# Edit by edit: a nanobody against a Chloroflexota response regulator domain

The target is a response regulatory domain-containing protein from Chloroflexota, and the binder is a nanobody.

Target sequence: MDKVILIVEDDTGLWSMYRHVLRDCTYPLLFARSGDEALTALETKQPVLIFLDIRLPIVSGEDILEKIHQEPRLISTPVVVTTSMREDDIHIPGSYYLRKPIRPETIRDYAERLLHINA

Starting nanobody sequence, numbered straight along the chain: QVQLVESGGGLVQAGGSLRLSCAASGNIFNILSMGWYRQTPGSQRELVATINLWNVNAAGNTNYVDSVKGRFTISGDNAKNTVYLQMSSLKPEDTAVYYCNLKRKDPDGGEDYDYWGQGTQVTVSS

This is the structural model for those sequences.
Amino acid sequence: MDKVILIVEDDTGLWSMYRHVLRDCTYPLLFARSGDEALTALETKQPVLIFLDIRLPIVSGEDILEKIHQEPRLISTPVVVTTSMREDDIHIPGSYYLRKPIRPETIRDYAERLLHINA
Amino acid sequence: QVQLVESGGGLVQAGGSLRLSCAASGNIFNILSMGWYRQTPGSQRELVATINLWNVNAAGNTNYVDSVKGRFTISGDNAKNTVYLQMSSLKPEDTAVYYCNLKRKDPDGGEDYDYWGQGTQVTVSS
Repeated sequence: MDKVILIVEDDTGLWSMYRHVLRDCTYPLLFARSGDEALTALETKQPVLIFLDIRLPIVSGEDILEKIHQEPRLISTPVVVTTSMREDDIHIPGSYYLRKPIRPETIRDYAERLLHINA
Repeated sequence: QVQLVESGGGLVQAGGSLRLSCAASGNIFNILSMGWYRQTPGSQRELVATINLWNVNAAGNTNYVDSVKGRFTISGDNAKNTVYLQMSSLKPEDTAVYYCNLKRKDPDGGEDYDYWGQGTQVTVSS
């Protein structure tokens, strides 16, 4: 299966931000606008890193997380959930989170740390 | 709001073994790594071993100080937010207070957070 960075984000205005900040990554980027597109990507690709908006049309981000955690092929893939939740209210086991509003440099920092790009 | 509890220290003769444990509790999220440091009186705290916890497989990236390579093994159990240090072929120079460390990523892009346990004494007699 082809390795990708999967970005699940229905706001396509944010896609150019992801392309810009991750331009130096060795993995191709794959975008999904909805939960059902994300499910298709998870079945056909091997993500090495996933950025997931918890609020998605059609299939919720929570449902996507559950699918990932149940699949042995995907359980080791780091997932960064973008959320508006405050730190005290965050209960996202097995995932990393990034607080909205998204700062572009934070995306790069997460990718570098979680992909070992600079290791 | 993160607490680290070390256990498994004690007195052991040279050549012996100990297994240290460190359990993390509280508001646990965004863990980048866990690890073990050690300190003797009058010295700076030094790295012993680290493991990156984003990889749930036991073969995640580990790092050791040269003086313990081949003798100590760090491992993790992500389901329990726990790391272990298996210490074998212990020498008197391994005598120190061993501290657990947890490094956490700031979700807002600020500086990483470091958390430390209270330490557990390891004493290796001749």

Every structure and every binding outcome described here was computed; nothing was measured in a laboratory.

## Step 1: K105R

K105 sits in CDR3, the nanobody's third binding loop. This step replaced it with arginine, also positively charged but bulkier. Swapped into the best design so far, K105R was predicted to impair binding to the target.

In the starting design, K105 formed a salt bridge with the target's D109 and lay against its Y110. The variant's pose was too uncertain to show whether R105 kept either contact. Since the charge was unchanged, the larger side chain may simply have fitted this arrangement less well. K105 stayed.

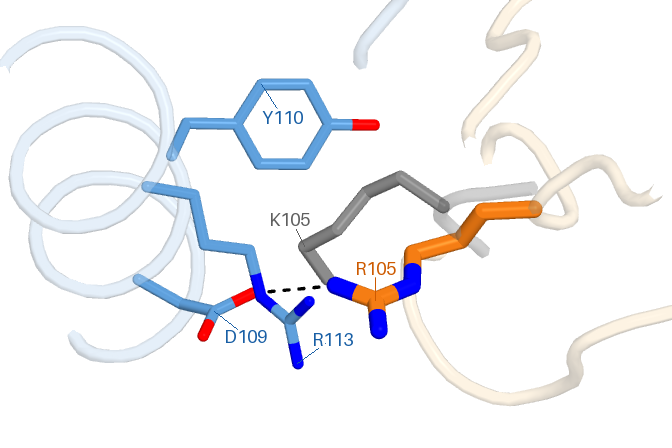
K105R, with the old side chain in gray, the new one in orange and target residues D109, Y110 and R113 in blue. Throughout, dashed lines are the polar contacts of just the one model drawn; the text counts only contacts that most of the models share.

## Step 2: N55Y, V56A and P107L

Two swaps fell in CDR2, N55Y and V56A, and one in CDR3, P107L. Their combined predicted effect on binding was neutral.

N55 had only grazed the target's S76, while Y55 reached H116. V56 had rested on I75, and the smaller A56 held no steady contact. P107 had touched Y97; L107 covered E87, I90, Y97 and R99, and kept the backbone-to-backbone hydrogen bond with R99. The whole pose also shifted, costing K105 its salt bridge with D109. Gains and losses may have cancelled out, but the bundle cannot show each swap's share. The starting design remained the best so far.

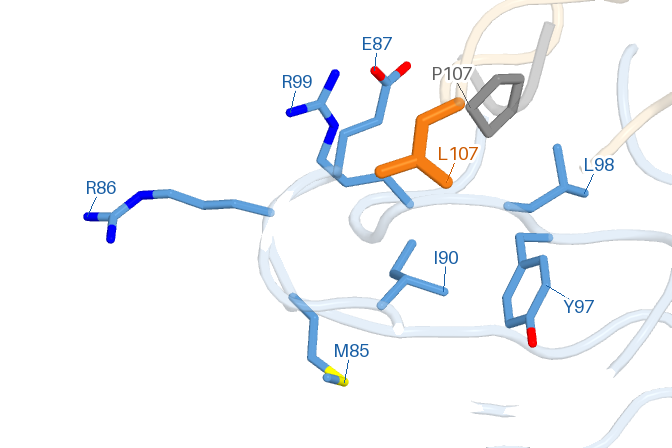
P107L beside target residues M85, R86, E87, I90, Y97, L98 and R99.

## Step 3: N30E, L32I, L53S and P107N

This step changed N30E and L32I in CDR1, L53S in CDR2 and P107N in CDR3. The variant's predicted binding to the target underperformed the best design so far.

N30 had been busy: it lay against Y96 and Y97, and its side chain hydrogen-bonded to the backbone of Y97 and to Y110. P107 touched Y97 and shared a backbone hydrogen bond with R99. L32 only brushed R113, and L53 had no lasting contact. No trustworthy new contacts could be read for the variant. Putting a negative charge where a neutral amide had made those bonds may have hurt, though four swaps came together. None was kept.

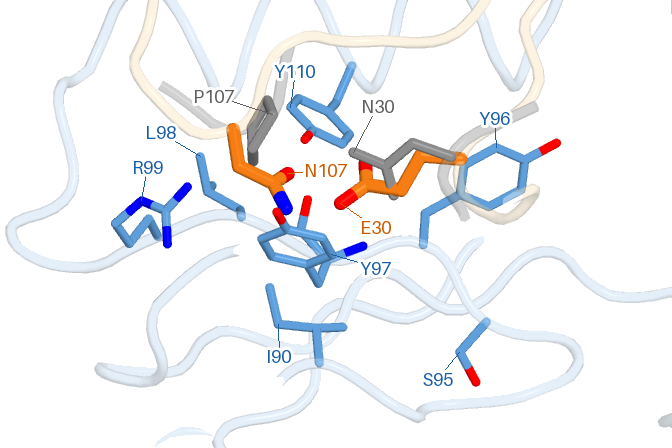
N30E and P107N, with the variant laid onto the earlier design's pose, near target residues I90, S95, Y96, Y97, L98, R99 and Y110.

## Step 4: N27Y, N52T and G109L

Here the swaps were N27Y in CDR1, N52T in CDR2 and G109L in CDR3. One would expect this variant to bind the target more weakly than the best design so far.

None of the original residues did much. N27 skimmed the target's E87 and D88, G109 skimmed R103 and T106, and N52 touched nothing steadily. The variant's own contacts were unclear, so the contacts do not explain the loss. The starting design carried on unchanged.

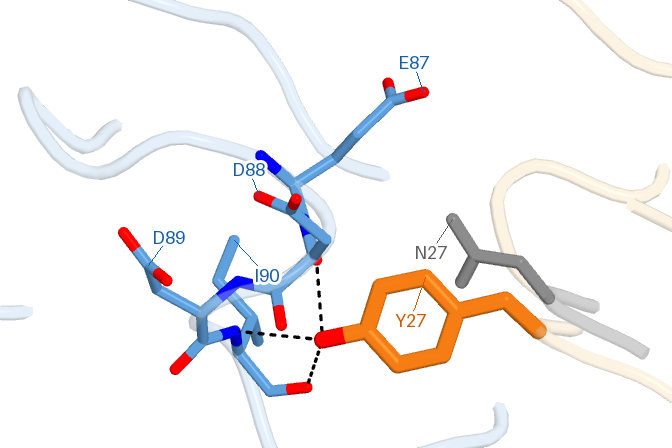
N27Y near target residues E87, D88, D89 and I90.

## Step 5: L32Y, N52G, D106Q and D108S

This step combined L32Y in CDR1, N52G in CDR2, and D106Q and D108S in CDR3. With all four in place, predicted binding to the target appeared diminished.

The most engaged of the originals was D108, which paired its negative charge with R99 on the target, lay against that residue, and hydrogen-bonded to R103 through its backbone. L32 and D106 made only marginal contacts, with R113 and Y110, and N52 made none that lasted. Serine carries no charge and cannot form the salt bridge with R99, a plausible part of the loss. The variant's pose was too unsure to confirm it, and all four swaps were dropped.

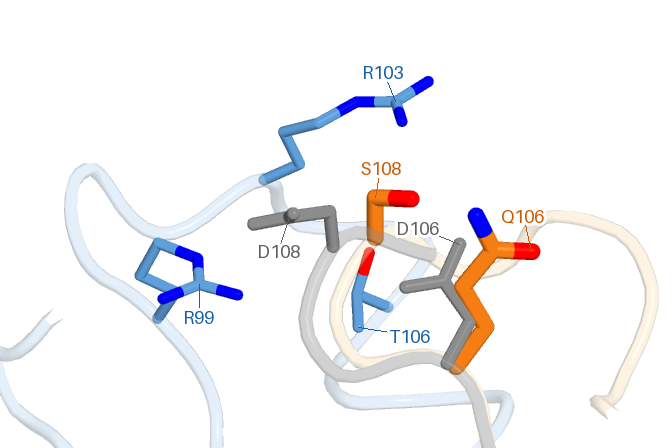
D108S and D106Q, with the variant laid onto the earlier design's pose, near target residues R99, R103 and T106.

## Step 6: N27L, F29Y, N52L and P107L

The swaps were N27L and F29Y in CDR1, N52L in CDR2 and P107L in CDR3. Together, they were predicted to boost binding to the target.

L27 settled against E87, which N27 had only skimmed. F29 had rested on E87 and Y97; Y29 touched E87 and I90 and added a hydrogen bond to E87. L52 reached I117, where N52 had reached nothing. L107 spread over E87, I90, Y97 and R99 while keeping its backbone bond with R99. The gain fits a larger greasy contact area, although D108 lost some packing against R99 and no single swap can claim the credit. All four were carried forward.

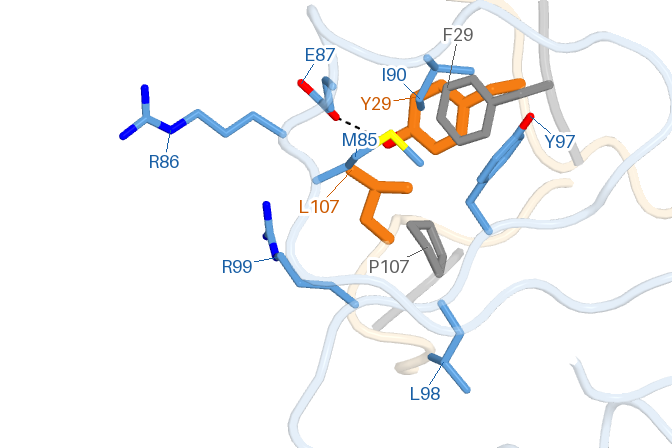
P107L and F29Y beside target residues M85, R86, E87, I90, Y97, L98 and R99.

## Step 7: W54F, N55Y and L107P

This step made W54F and N55Y in CDR2 and returned position 107 in CDR3 to proline, L107P. The predicted effect on binding was strongly detrimental.

In the new best design, W54 lay against P78, Y96, L114 and I117 of the target, and L107 covered E87, I90, Y97 and R99. N55 merely grazed S76. Phenylalanine and proline both offer less surface than the residues they replaced, which may have thinned the contact. The variant's pose was not clear enough to verify that, and the three effects cannot be separated. W54, N55 and L107 stayed.

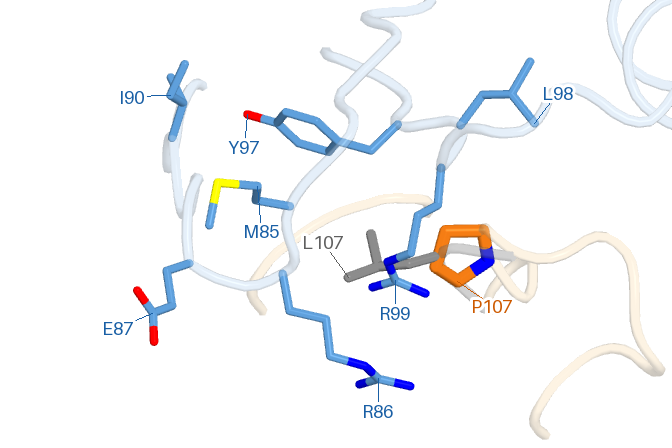
L107P beside target residues M85, R86, E87, I90, Y97, L98 and R99.

## Step 8: Y29F, L52N, W54F and L107P

Three of these swaps, Y29F in CDR1, L52N in CDR2 and L107P in CDR3, restored starting residues; W54F in CDR2 was the fourth. The variant's predicted binding to the target fell far below that of the best design so far.

At stake were Y29's hydrogen bond to E87, L52's contact with I117, W54's contacts with P78, Y96, L114 and I117, and L107's broad patch. What replaced them could not be read reliably. Losing the hydrogen bond and much of the nonpolar surface together is a reasonable explanation, but not one that ranks the four. The best design was unchanged.

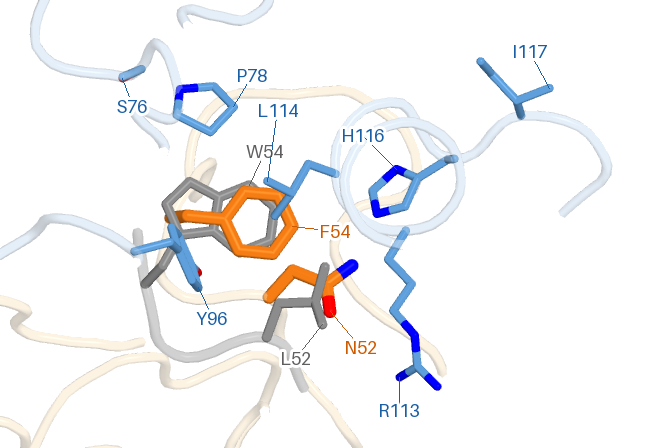
W54F and L52N near target residues S76, P78, Y96, R113, L114, H116 and I117.

## Step 9: Y29D, N30S, D108E and G109A

The swaps were Y29D and N30S in CDR1, and D108E and G109A in CDR3. One would expect this variant to bind the target much more weakly than the best design so far.

Y29 touched E87 and I90 and hydrogen-bonded to E87. N30 lay against Y96 and its side chain bonded to the backbone of Y97. D108 held its salt bridge with R99, and G109's backbone bonded to T106. A negative D29 next to the target's negative E87 would be expected to repel it, which may have contributed. D108E kept the charge but lengthened the side chain. The new contacts were uncertain, and none of the swaps was kept.

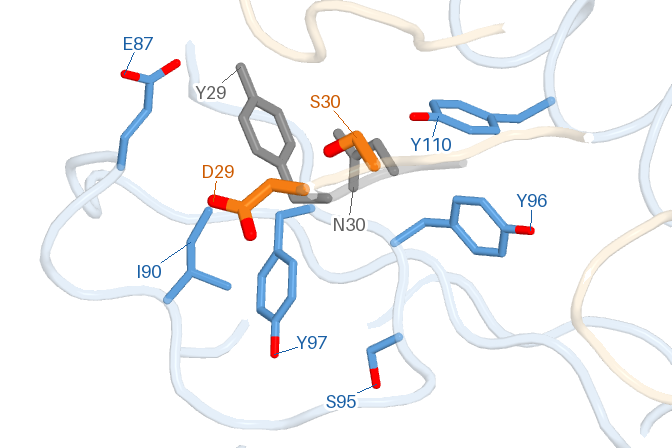
N30S and Y29D, with the variant laid onto the earlier design's pose, near target residues E87, I90, S95, Y96, Y97 and Y110.

## Step 10: L107Y

This single swap put tyrosine in place of L107 in CDR3. In its presence, predicted binding to the target appeared unaffected.

L107 already touched E87, I90, Y97 and R99. Y107 kept all four, retained the backbone bond with R99, and added T83, L98 and a side-chain hydrogen bond to the backbone of M85. The extra contacts brought no predicted gain, and the contacts do not say why. This part of the target seems to accept either a greasy or an aromatic side chain. L107 remained in the best design.

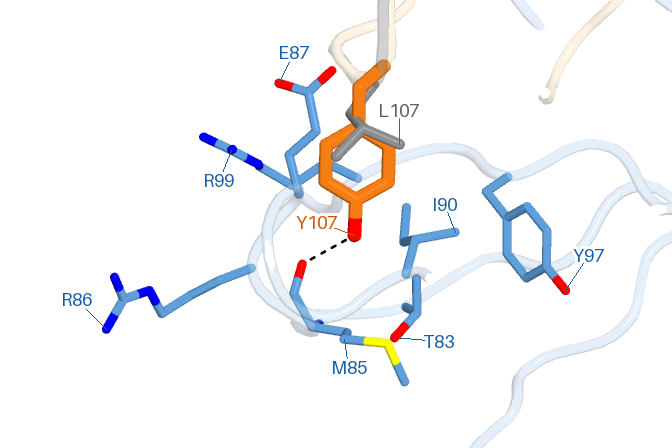
L107Y beside target residues T83, M85, R86, E87, I90, Y97 and R99.

## Step 11: Y29L, N55Y and K105R

This step joined Y29L in CDR1, N55Y in CDR2 and K105R in CDR3. Swapped in together, they were predicted to boost binding to the target.

L29 gave up the hydrogen bond to E87 but touched Y97 as well as E87 and I90. Y55 lay against G94, S95 and Y96, where N55 had only grazed S76. R105 kept the salt bridge with D109 and the contact with Y110, though it came near R113, another positive charge. The pose moved too: L53 now met R113, L114 and I117, while W54 lost P78 and Y96. Added nonpolar contact may explain the gain, but the bundle hides each share. K105R, unfavorable alone in step 1, was carried forward here with the other two.

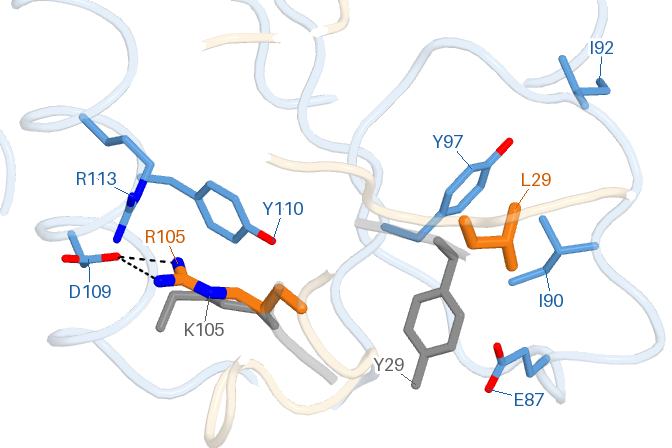
K105R and Y29L near target residues E87, I90, I92, Y97, D109, Y110 and R113.

## Step 12: L32F

L32, in CDR1, was replaced by phenylalanine. The predicted effect on binding was strongly detrimental.

L32 rested against the target's Y96. Phenylalanine is also nonpolar, so the loss is not about greasiness; its bulkier ring may not fit the space leucine occupied. The variant's pose was too uncertain to check. L32 stayed.

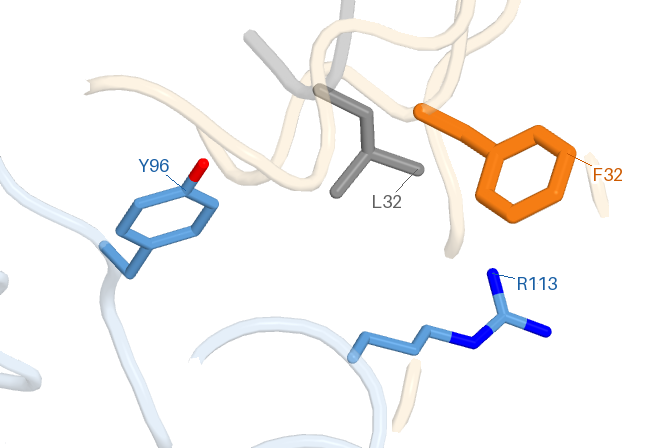
L32F near target residues Y96 and R113.

## Step 13: G110D

G110, in CDR3, became aspartate. The variant's predicted binding to the target outperformed the best design so far.

G110 had made no steady contact. D110 formed a salt bridge with the target's R103, and the backbone of neighboring D108 gained a hydrogen bond to the same residue. A negative charge facing a positive one is the likely reason, and because this swap stood alone, the predicted gain belongs to it. D110 was carried forward.

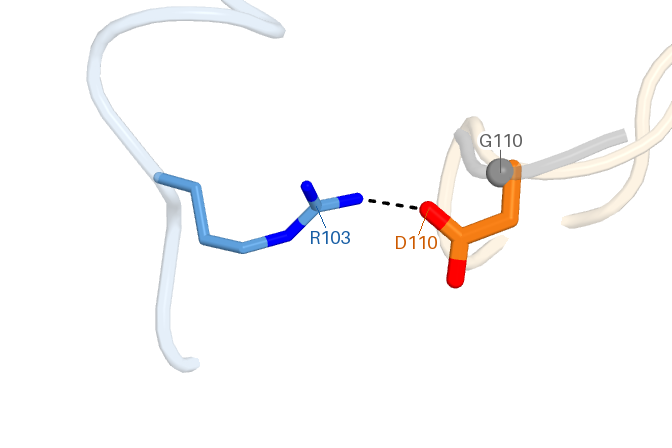
G110D and target residue R103.

## Step 14: Y55R, R104K, R105T and G109P

One swap fell in CDR2, Y55R, and three in CDR3: R104K, R105T and G109P. One would expect this variant to bind the target far more weakly than the best design so far.

Y55 lay against G94, S95 and Y96. R104 held a salt bridge with E87, R105 touched Y110, and G109 lightly met L98, R103 and T106. R55 would trade an aromatic surface for a charge, a possible cost, while K104 kept its positive charge. The replacements' contacts could not be established, nor could their separate effects. All four originals stayed.

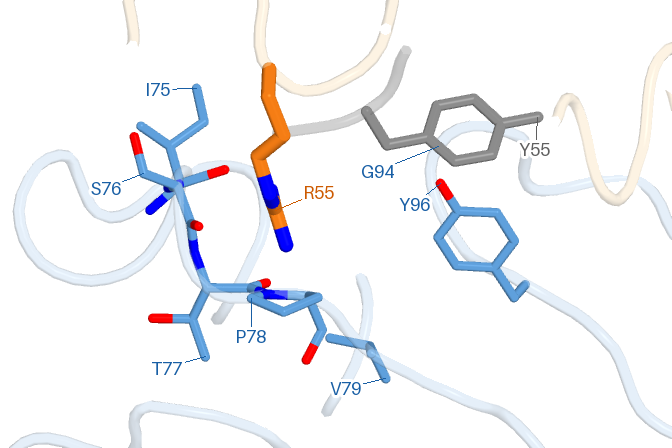
Y55R, with the variant laid onto the earlier design's pose, near target residues I75, S76, T77, P78, V79, G94 and Y96.

## Step 15: L27F, L29Y, Y55W and G109R

The swaps were L27F and L29Y in CDR1, Y55W in CDR2 and G109R in CDR3. With them in place, predicted binding to the target appeared severely diminished.

L27 now rested on H91 and P93, L29 on E87, I90 and Y97, and Y55 on G94, S95 and Y96. Three swaps added aromatic bulk or kept it, so greasiness alone evidently was not enough. R109 would bring a positive charge near the target's R103, which may have hurt. With no dependable pose for the variant, that remains a guess, and nothing was carried forward.

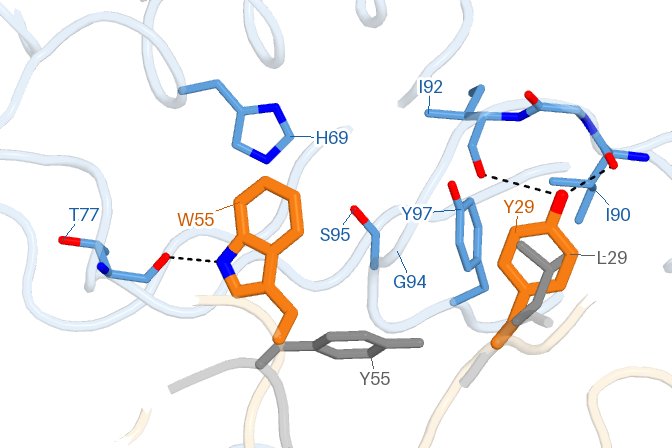
Y55W and L29Y near target residues H69, T77, I90, H91, I92, G94, S95 and Y97.

## Step 16: W54F

W54, in CDR2, was replaced by phenylalanine, this time alone. Swapped into the best design so far, W54F was predicted to impair binding to the target.

The contacts point the other way. W54 only skimmed Y96, whereas F54 lay against Y96, Y110, R113 and L114, and its backbone hydrogen-bonded to Y96. The one listed loss was Y55's contact with S95, which seems too small to account for the result. The contacts leave this one unexplained. W54 stayed.

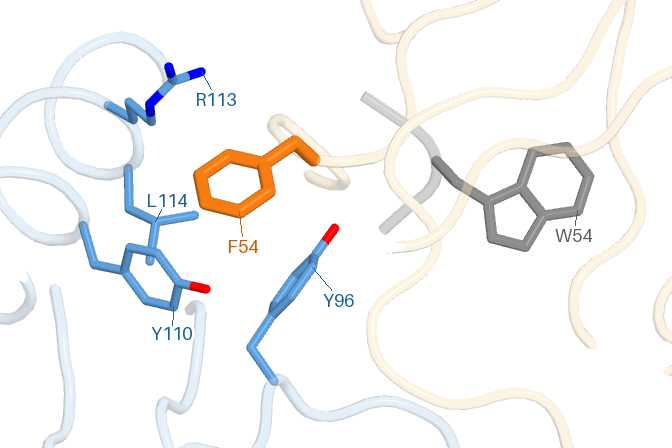
W54F, with the old binder laid onto the new pose, near target residues Y96, Y110, R113 and L114.

## Step 17: N30M

N30, in CDR1, became methionine. The predicted effect on binding was strongly detrimental.

N30 lay against Y96 and Y97, and its side chain hydrogen-bonded to the backbone of Y97. Methionine is greasy and lacks the amide, so it would be expected to lose that bond, the likeliest reason for the drop. The variant's actual contacts were unclear. N30 was kept.

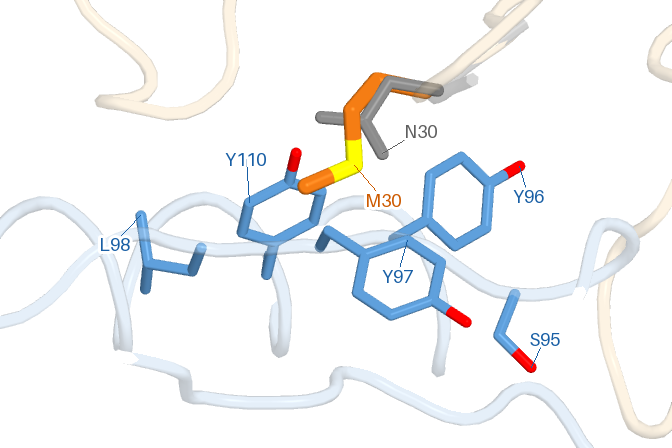
N30M, with the variant laid onto the earlier design's pose, near target residues S95, Y96, Y97, L98 and Y110.

## Step 18: L27I, N30Q, L32Y and R104K

Three swaps fell in CDR1, L27I, N30Q and L32Y, and one in CDR3, R104K. The variant's predicted binding to the target fell far below that of the best design so far.

L27 rested on H91 and P93, N30 on Y96 and Y97 with its bond to the Y97 backbone, and L32 on Y96 and R113. R104 paired with E87. Each replacement was fairly conservative: Q30 kept an amide on a longer side chain, and K104 kept the charge. Small mismatches in size or shape may have added up, but the uncertain pose cannot show where. The best design was left as it was.

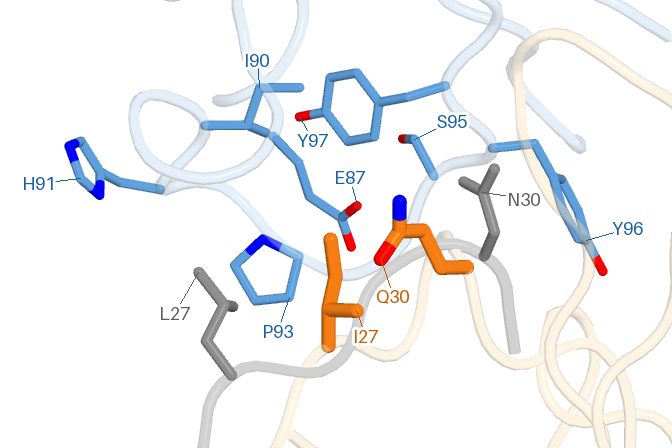
N30Q and L27I, with the variant laid onto the earlier design's pose, near target residues E87, I90, H91, P93, S95, Y96 and Y97.

## The final design

The best design overall was the one reached with G110D in step 13. It is predicted to bind far more tightly than the start, and its modelled interface is held with moderate confidence. It differs from the start by N27L, F29L, N52L, N55Y, K105R, P107L and G110D.

Final nanobody sequence: QVQLVESGGGLVQAGGSLRLSCAASGLILNILSMGWYRQTPGSQRELVATILLWYVNAAGNTNYVDSVKGRFTISGDNAKNTVYLQMSSLKPEDTAVYYCNLKRRDLDGDEDYDYWGQGTQVTVSS

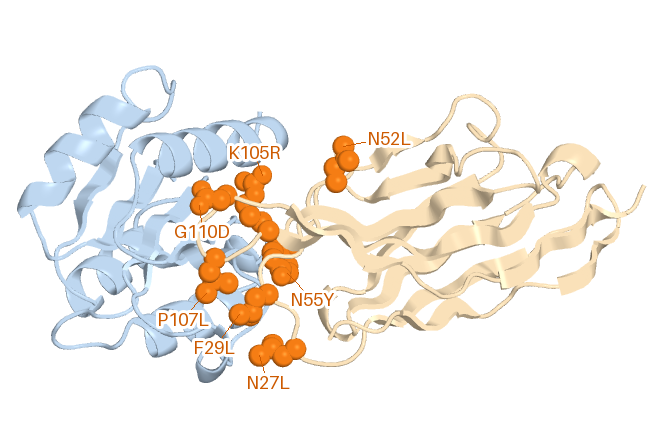
The whole final complex, with the target in pale blue, the binder in pale orange and the side chains that differ from the start as orange spheres.

## What this target wants from a binder

The predictions favor a nanobody that pairs nonpolar contact with well-placed charge. In CDR1, N30 looks hard to replace: methionine alone was costly, and glutamate, serine and glutamine all appeared in losing bundles. L32 also favors leucine, since phenylalanine alone was costly. Leucines at 27 and 29 suit the patch around E87, I90, H91, P93 and Y97, though both arrived in bundles.

In CDR2, Y55 gives an aromatic surface to G94, S95 and Y96, again without isolated proof. W54 is best left alone, even though its contacts do not show why. L52 came in with a winning group but has no listed contact in the final pose.

In CDR3, position 107 favors a large nonpolar or aromatic side chain, with leucine and tyrosine predicted equal; both returns to proline came in steeply losing groups. The target's arginines call for acids: D110 facing R103 has the clearest support, and D108 facing R99 is worth keeping. R104 answers E87. Position 105 depends on its surroundings, as arginine lost alone but was part of a later gain.

What to avoid, on these predictions, is trading away N30's amide, adding bulk at L32, or removing the acids that face R99 and R103. Negative charge near E87 and positive charge near R103 also look risky, though those cases were only seen in bundles.